# Shaping a nanobody against an alkaline-shock protein

The surface this nanobody covers spans helices, strands and loops of an alkaline-shock protein from Erysipelotrichaceae, mixing hydrophobic and charged side chains. All structures and binding effects here are computed, not measured.

Target sequence, possibly one domain of the protein: MAQEYIAMNTKEKGLVALSTEVFSSIAAVCVEEDQAVELADKKAFKNAIQSKVVNDRLHIIVNVKVKYNSNVPDVASNLQRKIYENIKHMCDIEPEEIDIRVIGFDFKE

Starting nanobody: QVQLQESGGGLVQPGGSLRLSCAASGSIFIPLIMGWYRQPPGKQREWVATIRNDGGTKYADSVKGRFAISRDNAKNTVYLQMNDLKPEDTAVYYCNAISPDSLSWGQGTQVTVSS

Computed backbone of the complex, before any changes:
Amino acid sequence: MAQEYIAMNTKEKGLVALSTEVFSSIAAVCVEEDQAVELADKKAFKNAIQSKVVNDRLHIIVNVKVKYNSNVPDVASNLQRKIYENIKHMCDIEPEEIDIRVIGFDFKE
Amino acid sequence: QVQLQESGGGLVQPGGSLRLSCAASGSIFIPLIMGWYRQPPGKQREWVATIRNDGGTKYADSVKGRFAISRDNAKNTVYLQMNDLKPEDTAVYYCNAISPDSLSWGQGTQVTVSS
């Protein structure tokens, strides 16, 4: 079973750890701010985003719908980069993998 | 649930200084990490500075040497001292706080740097 948290570097003795929910929340904010995507489940972002720690490495899966007529590879890469950078800046943690899964398209103008 | 309130924004001339404050409430535990972010007009929110509960700090390159983040754990408050302000520093400034199981954001405070 995957870990529910990841340890942080600290100057103090002992352990400081972040729950995987923190990383899902960061990813959710990144999607909310991006005009070209939306979470697959807007009411419960926990159903659209999975964060897990395997072998002390953070893995994030984000299920999204992409605006119709968008360049899907570019939209996905940009979102991936934003999530990576925000987690690195907020938590000083480098995700091992951020998997953007396009499960559909938003046809609203 | 941690609630955050920013203050200290305003209008300032280039080269001036401002000190932002962000008070955290609604929890008996201090946040593990607090930070400042900003959203310039018409742009996406960008990272400014982060401070950990052990005092470790990091800064965006664009503000390093001009801005200083600090925190007072007894008051559960984070500060951003902004010196040598430039027009490109104009933005809504947001603080955030990371607890072991949650992320909280403030509502923002406007900083305007113009002559």
């Amino acid at each position: 079973m995957a870990q529910e948290y990841i340890a942080m570097n600290t100057k103090e003795k002992g352990l400081v750890a972040l729950s995987t929910e923190v990383f899902s929340s960061i990813a959710a904010v990144c999607v909310e701010e991006d005009q070209a995507v939306e979470l697959a489940d807007k009411k419960a972002f926990k159903n659209a985003i999975q964060s897990k720690v395997v072998n002390d490495r953070l893995h994030i899966i984000v299920n999204v719908k992409v605006k119709y007529n968008s360049n899907v590879p570019d939209v996905a890469s940009n979102l991936q980069r934003k999530i990576y950078e925000n987690i690195k800046h907020m938590c000083d943690i480098e995700p091992e993998e951020i998997d953007i899964r396009v499960i559909g398209f938003d046809f609203k103008e | 649930q941690v609630q955050l309130q920013e203050s200290g924004g305003g209008l300032v001339q280039p080269g001036g200084s401002l000190r932002l404050s962000c008070a955290a409430s609604g929890s008996i535990f201090i946040p593990l990490i607090m930070g400042w972010y900003r959203q310039p007009p018409g742009k996406q929110r960008e990272w400014v500075a982060t401070i950990r509960n052990d005092g470790g700090t990091k800064y965006a390159d664009s503000v390093k040497g001009r801005f200083a983040i600090s925190r007072d754990n007894a008051k559960n408050t984070v500060y951003l001292q902004m010196n040598d302000l430039k027009p490109e520093d104009t933005a809504v400034y947001y603080c955030n706080a990371i607890s072991p199981d949650s992320l909280s954001w403030g509502q923002g405070t406007q900083v305007t740097v113009s002559s």

Numbering is sequential along each chain, with no antibody scheme. Mutations are always in the binder, and each candidate is compared with the parent, the best design so far.

## 1. Positions 102 and 103

Q: How does valine in place of Ser102, with histidine in place of Leu103, compare with the parent?

A: Its predicted affinity falls short, so the parent stays. In CDR3, Leu103 rests against the target's helical Ser25 and Ile26, while Ser102 grazes target Val22. Polar histidine may suit this patch poorly, but the candidate's placement is too uncertain to read its contacts.

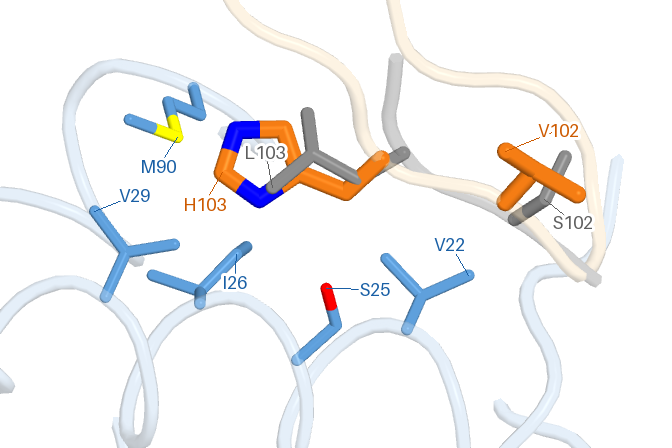
Histidine at 103 and valine at 102 near target Val22, Ser25 and Ile26, with old side chains gray, new ones orange and target residues blue. These views use one predicted model apiece and draw its polar contacts as dashes; only those that persist from model to model count as bonds in the text.

## 2. Positions 54 and 101

Q: Does glutamate in place of Asp54, with tyrosine in place of Asp101, make a better or worse binder?

A: Neither; predicted binding stays comparable, and the parent remains. Position 54 in CDR2 gives up only a faint touch on target Lys11. Tyr101, like the aspartate, merely skims target Ser19, Glu21 and Val22, so its ring seems to add little.

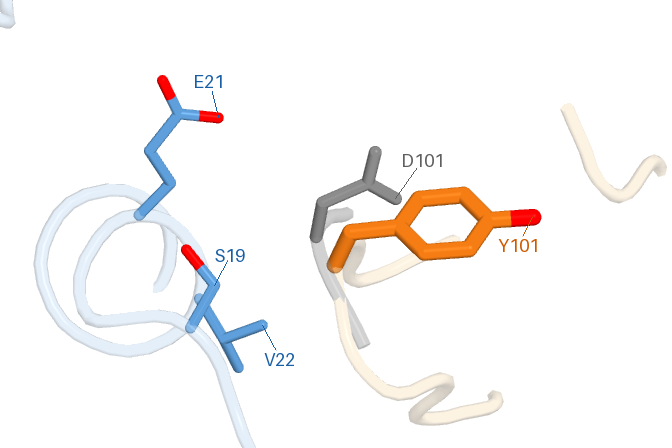
Tyrosine at 101 beside target Ser19, Glu21 and Val22.

## 3. Positions 32 and 96

Q: Could phenylalanine in place of both Leu32 and Asn96 boost affinity?

A: Yes, the predicted gain is large, and this becomes the parent. In CDR1, Phe32 reaches target Met8 as well as Val16. In CDR3, Phe96 presses against target Met90, which asparagine hardly reached. Hydrogen bonds also appear from binder Tyr37 to target Asn86 and binder Lys58 to the target's Lys88 backbone. Burying more methionine surface plausibly helps, though neither ring is tested alone.

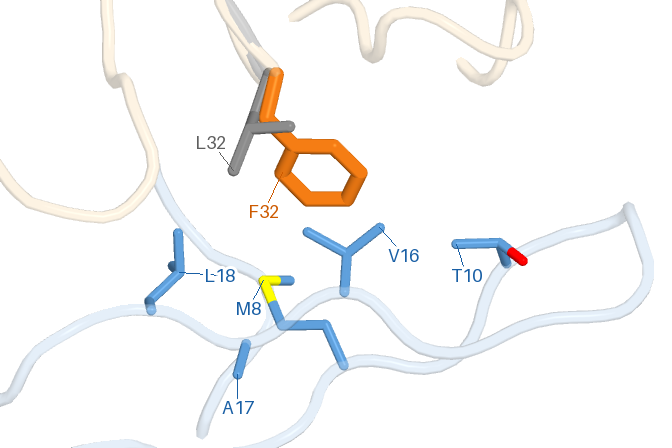
Phenylalanine at 32 near target Met8, Val16 and Leu18.

## 4. Positions 32, 52 and 100

Q: With leucine in place of Phe32, lysine in place of Arg52 and valine in place of Pro100, is tighter binding expected?

A: Yes, it is predicted to be tighter, and all three carry forward. Leu32 holds both target Met8 and Val16, so a ring seems unnecessary there. Lys52 keeps arginine's hydrogen bond to the target's Asn9 backbone, adding contact with Met8 and a salt bridge to Asp92. Val100 retains the backbone hydrogen bond with target Ser19 and gains Tyr5. Either addition could contribute.

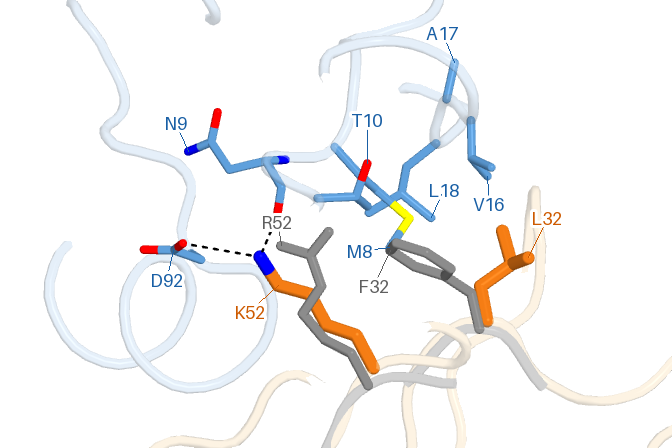
Lysine at 52 and leucine at 32 near target Met8, Asn9, Val16 and Asp92.

## 5. Positions 53 and 99

Q: How does valine in place of Asn53, with threonine in place of Ser99, measure up?

A: It outperforms the parent in predicted affinity and replaces it. Position 53 has no consistent target contact before or after, and position 99 still only brushes target Leu18 and Val22. Binder Leu32 gains target Leu18 while other contacts fade, so the contacts give no clear explanation.

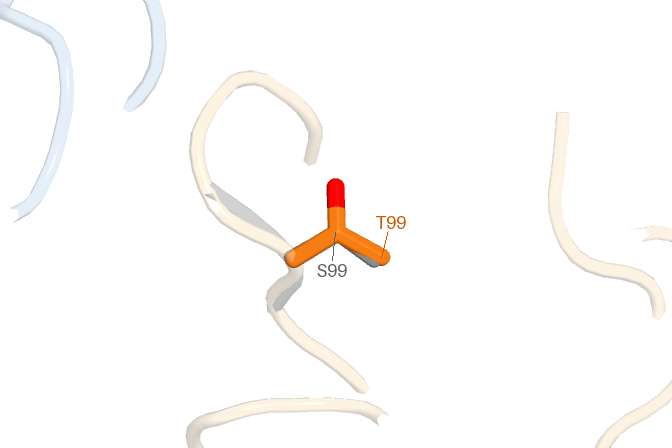
Threonine at 99, with no target residue close enough to draw.

## 6. Positions 54 and 102

Q: Is the binder better or worse with serine in place of Asp54 and arginine in place of Ser102?

A: Worse, by prediction, so both are dropped. In this parent, Asp54 lies against target Thr10 and hydrogen-bonds to the Lys11 backbone. Serine does neither, probably loosening the hold on that loop. Arg102, like the serine before it, only grazes target Val22.

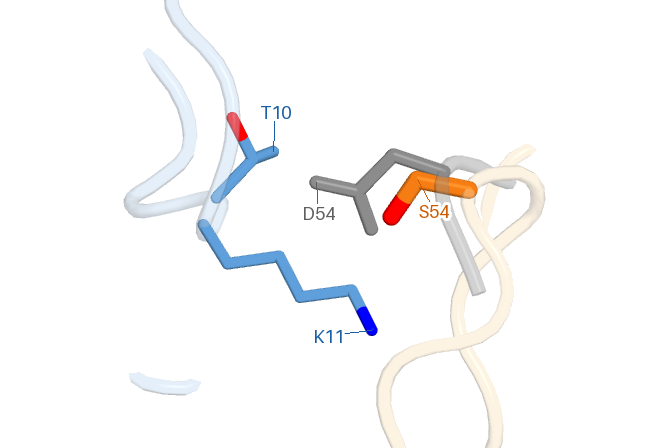
Serine at 54 near target Thr10 and Lys11.

## 7. Positions 50 and 98

Q: Might asparagine in place of Thr50, with valine in place of Ile98, raise affinity?

A: No, predicted binding drops sharply, and the parent stays. Asn50 preserves threonine's hydrogen bond to the target's His89 backbone but loses Met90. Val98 keeps target Val22 and trades Met90 for Leu18. Both withdraw from the same methionine, suggesting that covering it matters.

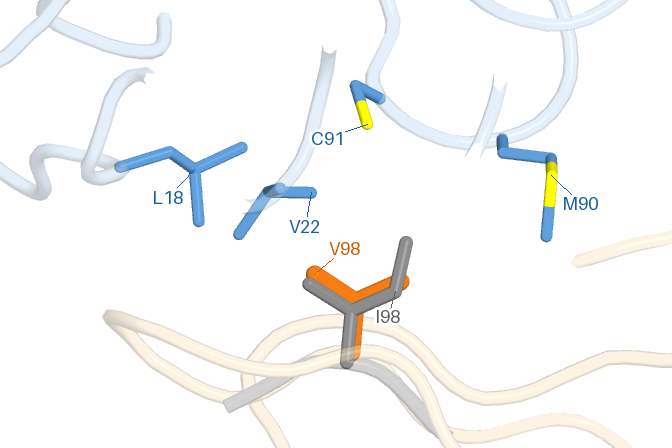
Valine at 98 among target Leu18, Val22 and Met90.

## 8. Positions 54 and 100

Q: Does serine in place of Asp54, with isoleucine in place of Val100, tighten modelled binding?

A: No, modelled binding weakens, and neither is kept. Ile100 preserves valine's contacts with target Tyr5 and Ser19. Ser54 meets target Glu12 instead of Thr10 and Lys11, and binder Leu32 loses target Met8. The looser hold around these loops may be responsible.

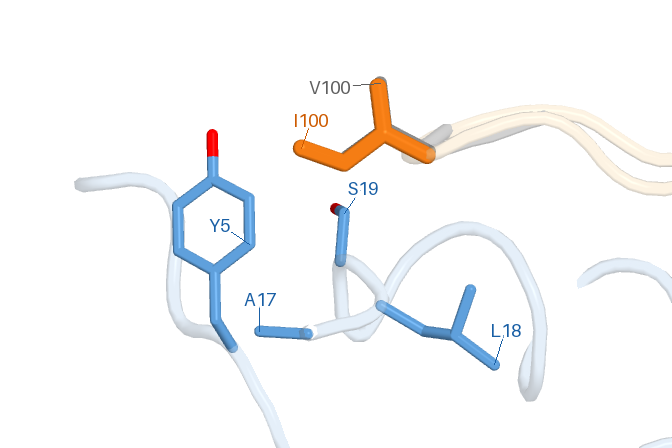
Isoleucine at 100 near target Tyr5 and Ser19.

## 9. Positions 33 and 100

Q: Where does methionine in place of Ile33, with isoleucine in place of Val100, stand against the parent?

A: Below it in predicted affinity, so the parent remains. Ile33 in CDR1 spans target Met8, Met90 and Cys91; the more flexible methionine misses Met90, a plausible cost. Ile100 again keeps valine's contacts, though its extra bulk cannot be ruled out as a factor.

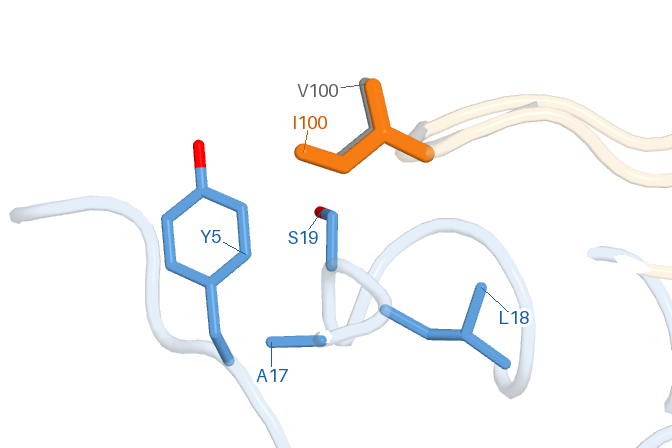
Isoleucine at 100 beside target Tyr5, Ala17, Leu18 and Ser19.

## 10. Positions 96 and 100

Q: Does asparagine in place of Phe96, with alanine in place of Val100, improve or weaken the binder?

A: It is predicted to weaken it, and both are discarded. Asn96 scarcely reaches target Met90, where the ring sat snugly. Ala100 keeps the backbone bond to target Ser19 but loses Tyr5. Both smaller side chains probably leave hydrophobic surface uncovered.

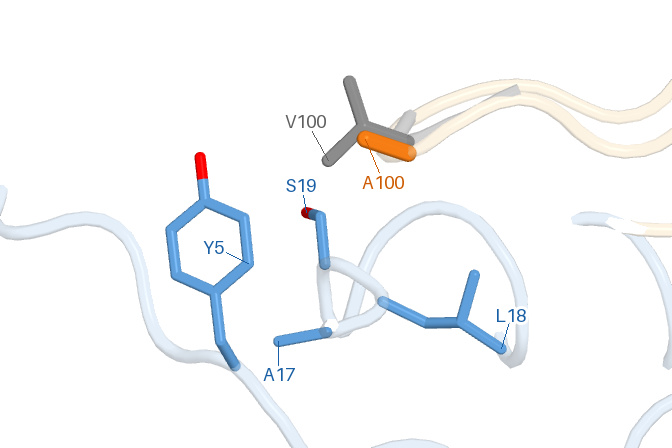
Alanine at 100 near target Tyr5 and Ser19.

## 11. Positions 99, 100 and 101

Q: Could leucine in place of both Thr99 and Asp101, with glycine in place of Val100, boost binding?

A: No, computed binding declines, and the parent stands. Leu99 loses threonine's light touch on target Leu18 and Val22, while Leu101 remains peripheral. Gly100 keeps the backbone bond to target Ser19 but has no side chain for Tyr5, and may also make CDR3 floppier.

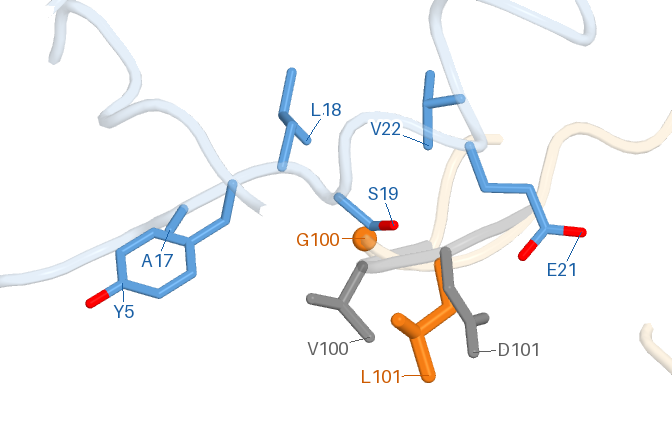
Glycine at 100 and leucine at 101 near target Tyr5, Ser19, Glu21 and Val22.

## 12. Positions 50, 54 and 102

Q: With tyrosine in place of Thr50, leucine in place of Asp54 and arginine in place of Ser102, is a tighter hold predicted?

A: No, a much weaker one is, so none is retained. Tyr50 touches target His89 and hydrogen-bonds to Asp92, but forfeits Met90 and the His89 backbone bond. Binder Lys58 loses its backbone bond to target Lys88 and sits near that residue's like charge, perhaps displaced by the ring. Leu54 swaps target Thr10 and Lys11 for Glu12, and Arg102 stays marginal.

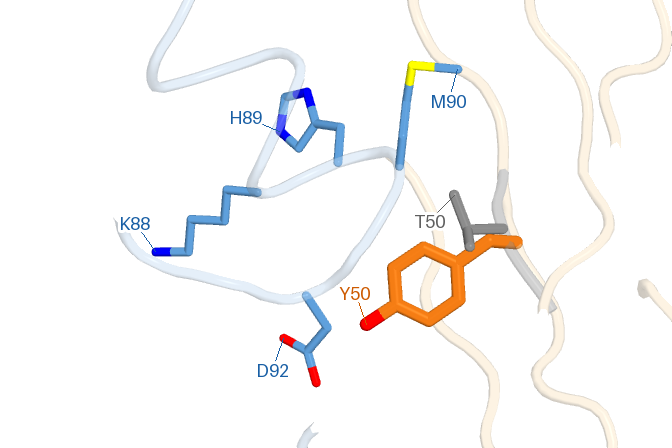
Tyrosine at 50 among target Lys88, His89, Met90 and Asp92.

## 13. Positions 100 and 103

Q: How does proline in place of Val100, with tyrosine in place of Leu103, compare?

A: Its predicted affinity falls far short, and the parent stays. Pro100 still bonds to target Ser19 but loses Tyr5. Tyr103 keeps leucine's contacts with target Ser25, Ile26 and Met90 and adds Val29, yet binder Trp105 loses Met90. The larger ring may be crowding its neighbors.

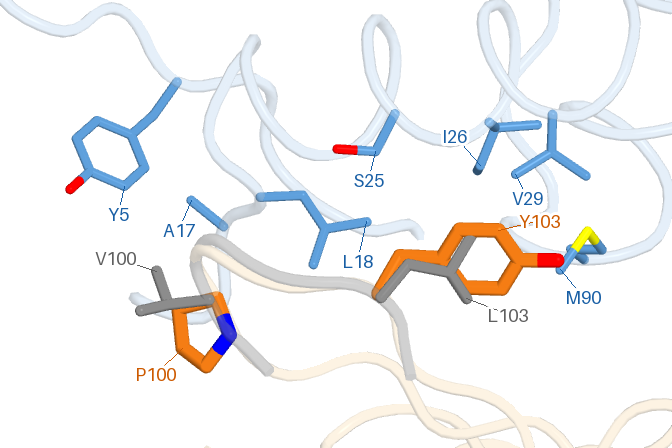
Tyrosine at 103 and proline at 100 near target Tyr5, Ser25, Ile26, Val29 and Met90.

## 14. Positions 50 and 58

Q: Does leucine in place of Thr50, with glutamate in place of Lys58, give a better or worse binder?

A: A worse one is predicted, so neither carries forward. Leu50 keeps target Met90 but has no hydroxyl for the His89 backbone. Glu58 loses lysine's bond to the target's Lys88 backbone and turns the salt bridge with Asp92 into a likely repulsion.

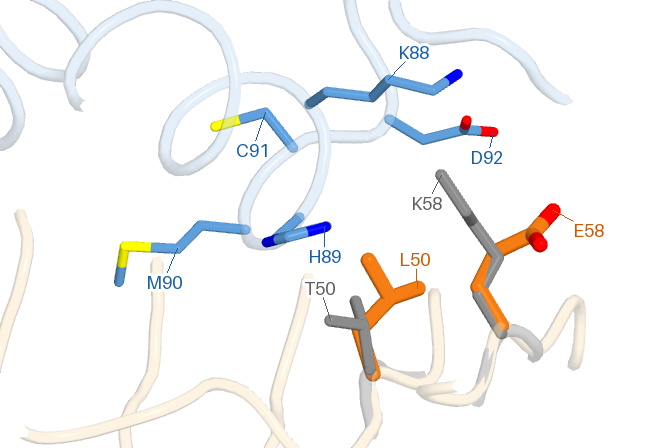
Leucine at 50 and glutamate at 58 near target Lys88, His89, Met90 and Asp92.

## 15. Positions 54 and 103

Q: Can leucine in place of Asp54, with valine in place of Leu103, strengthen binding?

A: No, it is expected to reduce it, and the parent remains. Leu54 cannot make aspartate's hydrogen bond to target Lys11. Val103 touches target Val22 and Ser25 but loses Ile26 and Met90, apparently too short to bridge the helices.

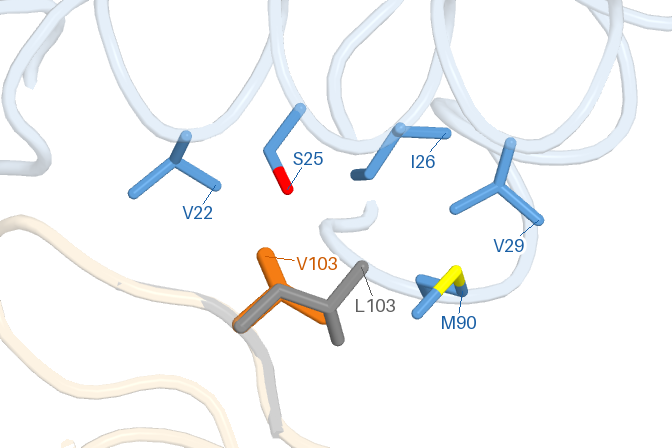
Valine at 103 near target Val22, Ser25, Ile26 and Met90.

## 16. Positions 32 and 54

Q: With valine in place of Leu32 and asparagine in place of Asp54, does modelled binding tighten?

A: No, it loosens in the model, and both are set aside. Val32 keeps target Val16 but loses Met8 and Leu18. Asn54, though shaped like aspartate, leaves target Thr10 and Lys11 and only brushes Glu12 and Lys13, hinting that the carboxylate matters.

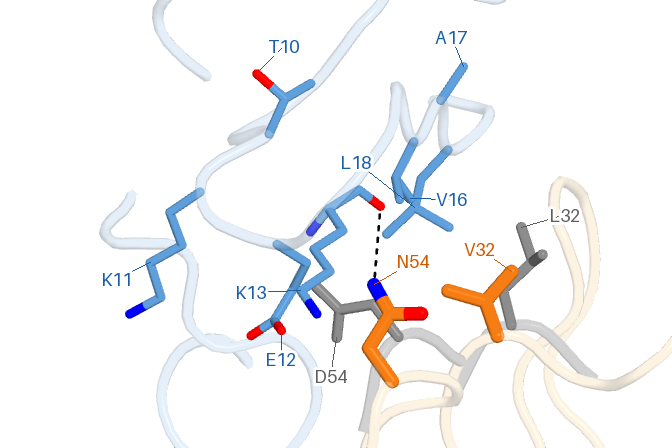
Valine at 32 and asparagine at 54 near target Thr10, Lys11, Val16 and Leu18.

## 17. Positions 32 and 50

Q: How does valine in place of Leu32, with glutamate in place of Thr50, fare?

A: Far below the parent in predicted affinity, so it is dropped. Val32 again reaches only target Val16. Glu50 retains target Met90 but loses the His89 backbone bond and brings negative charge near Asp92. Binder Ile33 also loses target Met90 and Cys91. Repulsion probably compounds the poorer fit.

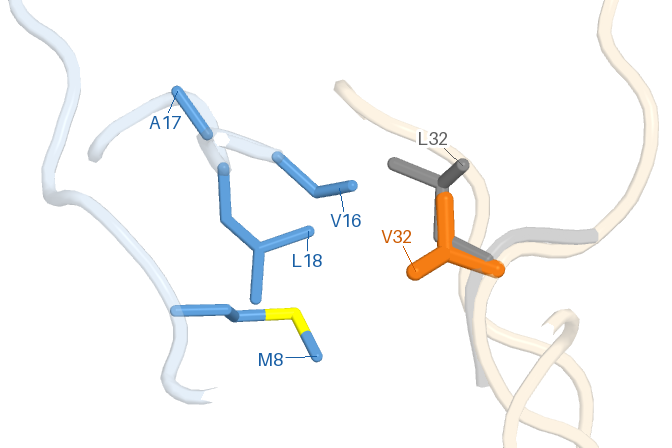
Valine at 32 near target Met8, Val16 and Leu18.

## What this target wants

The best design is candidate 5, predicted to bind far better than the start, with a confidently modelled interface. It differs from the start at Lys52, Val53, Phe96, Thr99 and Val100.

Final nanobody: QVQLQESGGGLVQPGGSLRLSCAASGSIFIPLIMGWYRQPPGKQREWVATIKVDGGTKYADSVKGRFAISRDNAKNTVYLQMNDLKPEDTAVYYCFAITVDSLSWGQGTQVTVSS

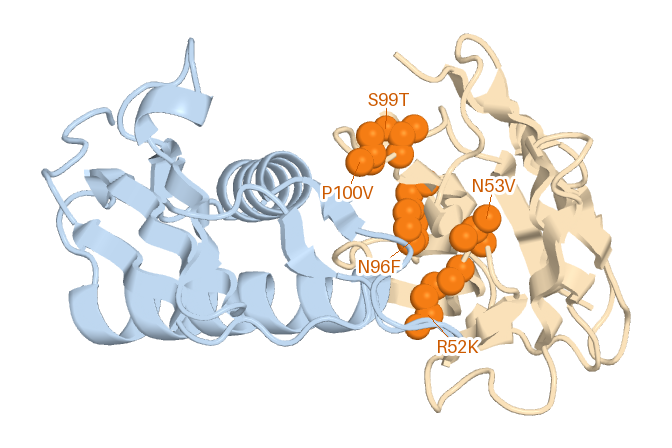
The final complex, with the target pale blue, the binder pale orange and side chains that differ from the start as orange spheres.

Because mutations come in groups, preferences at single positions are inferences. The predictions chiefly favor enclosing target Met90 with binder Ile33, Phe96, Ile98 and Leu103, supported by framework Tyr37 and Trp105. They also favor leucine or phenylalanine at 32 for target Met8 and Val16, and valine at 100, touching target Tyr5 while its backbone bonds to Ser19.

Around that core, they favor Thr50, which both touches target Met90 and bonds to the His89 backbone, lysines at 52 and 58 for target Asp92, and Asp54 for the target's Lys11 backbone. Framework Arg45 and Trp47, never varied, meet target Glu33 and His89. Binder positions 53, 99, 101 and 102 make little direct contact.

The predictions disfavor acidic side chains near target Asp92, shorter ones at binder positions 32, 96, 98, 100 and 103, and bulky rings at 50 or 103.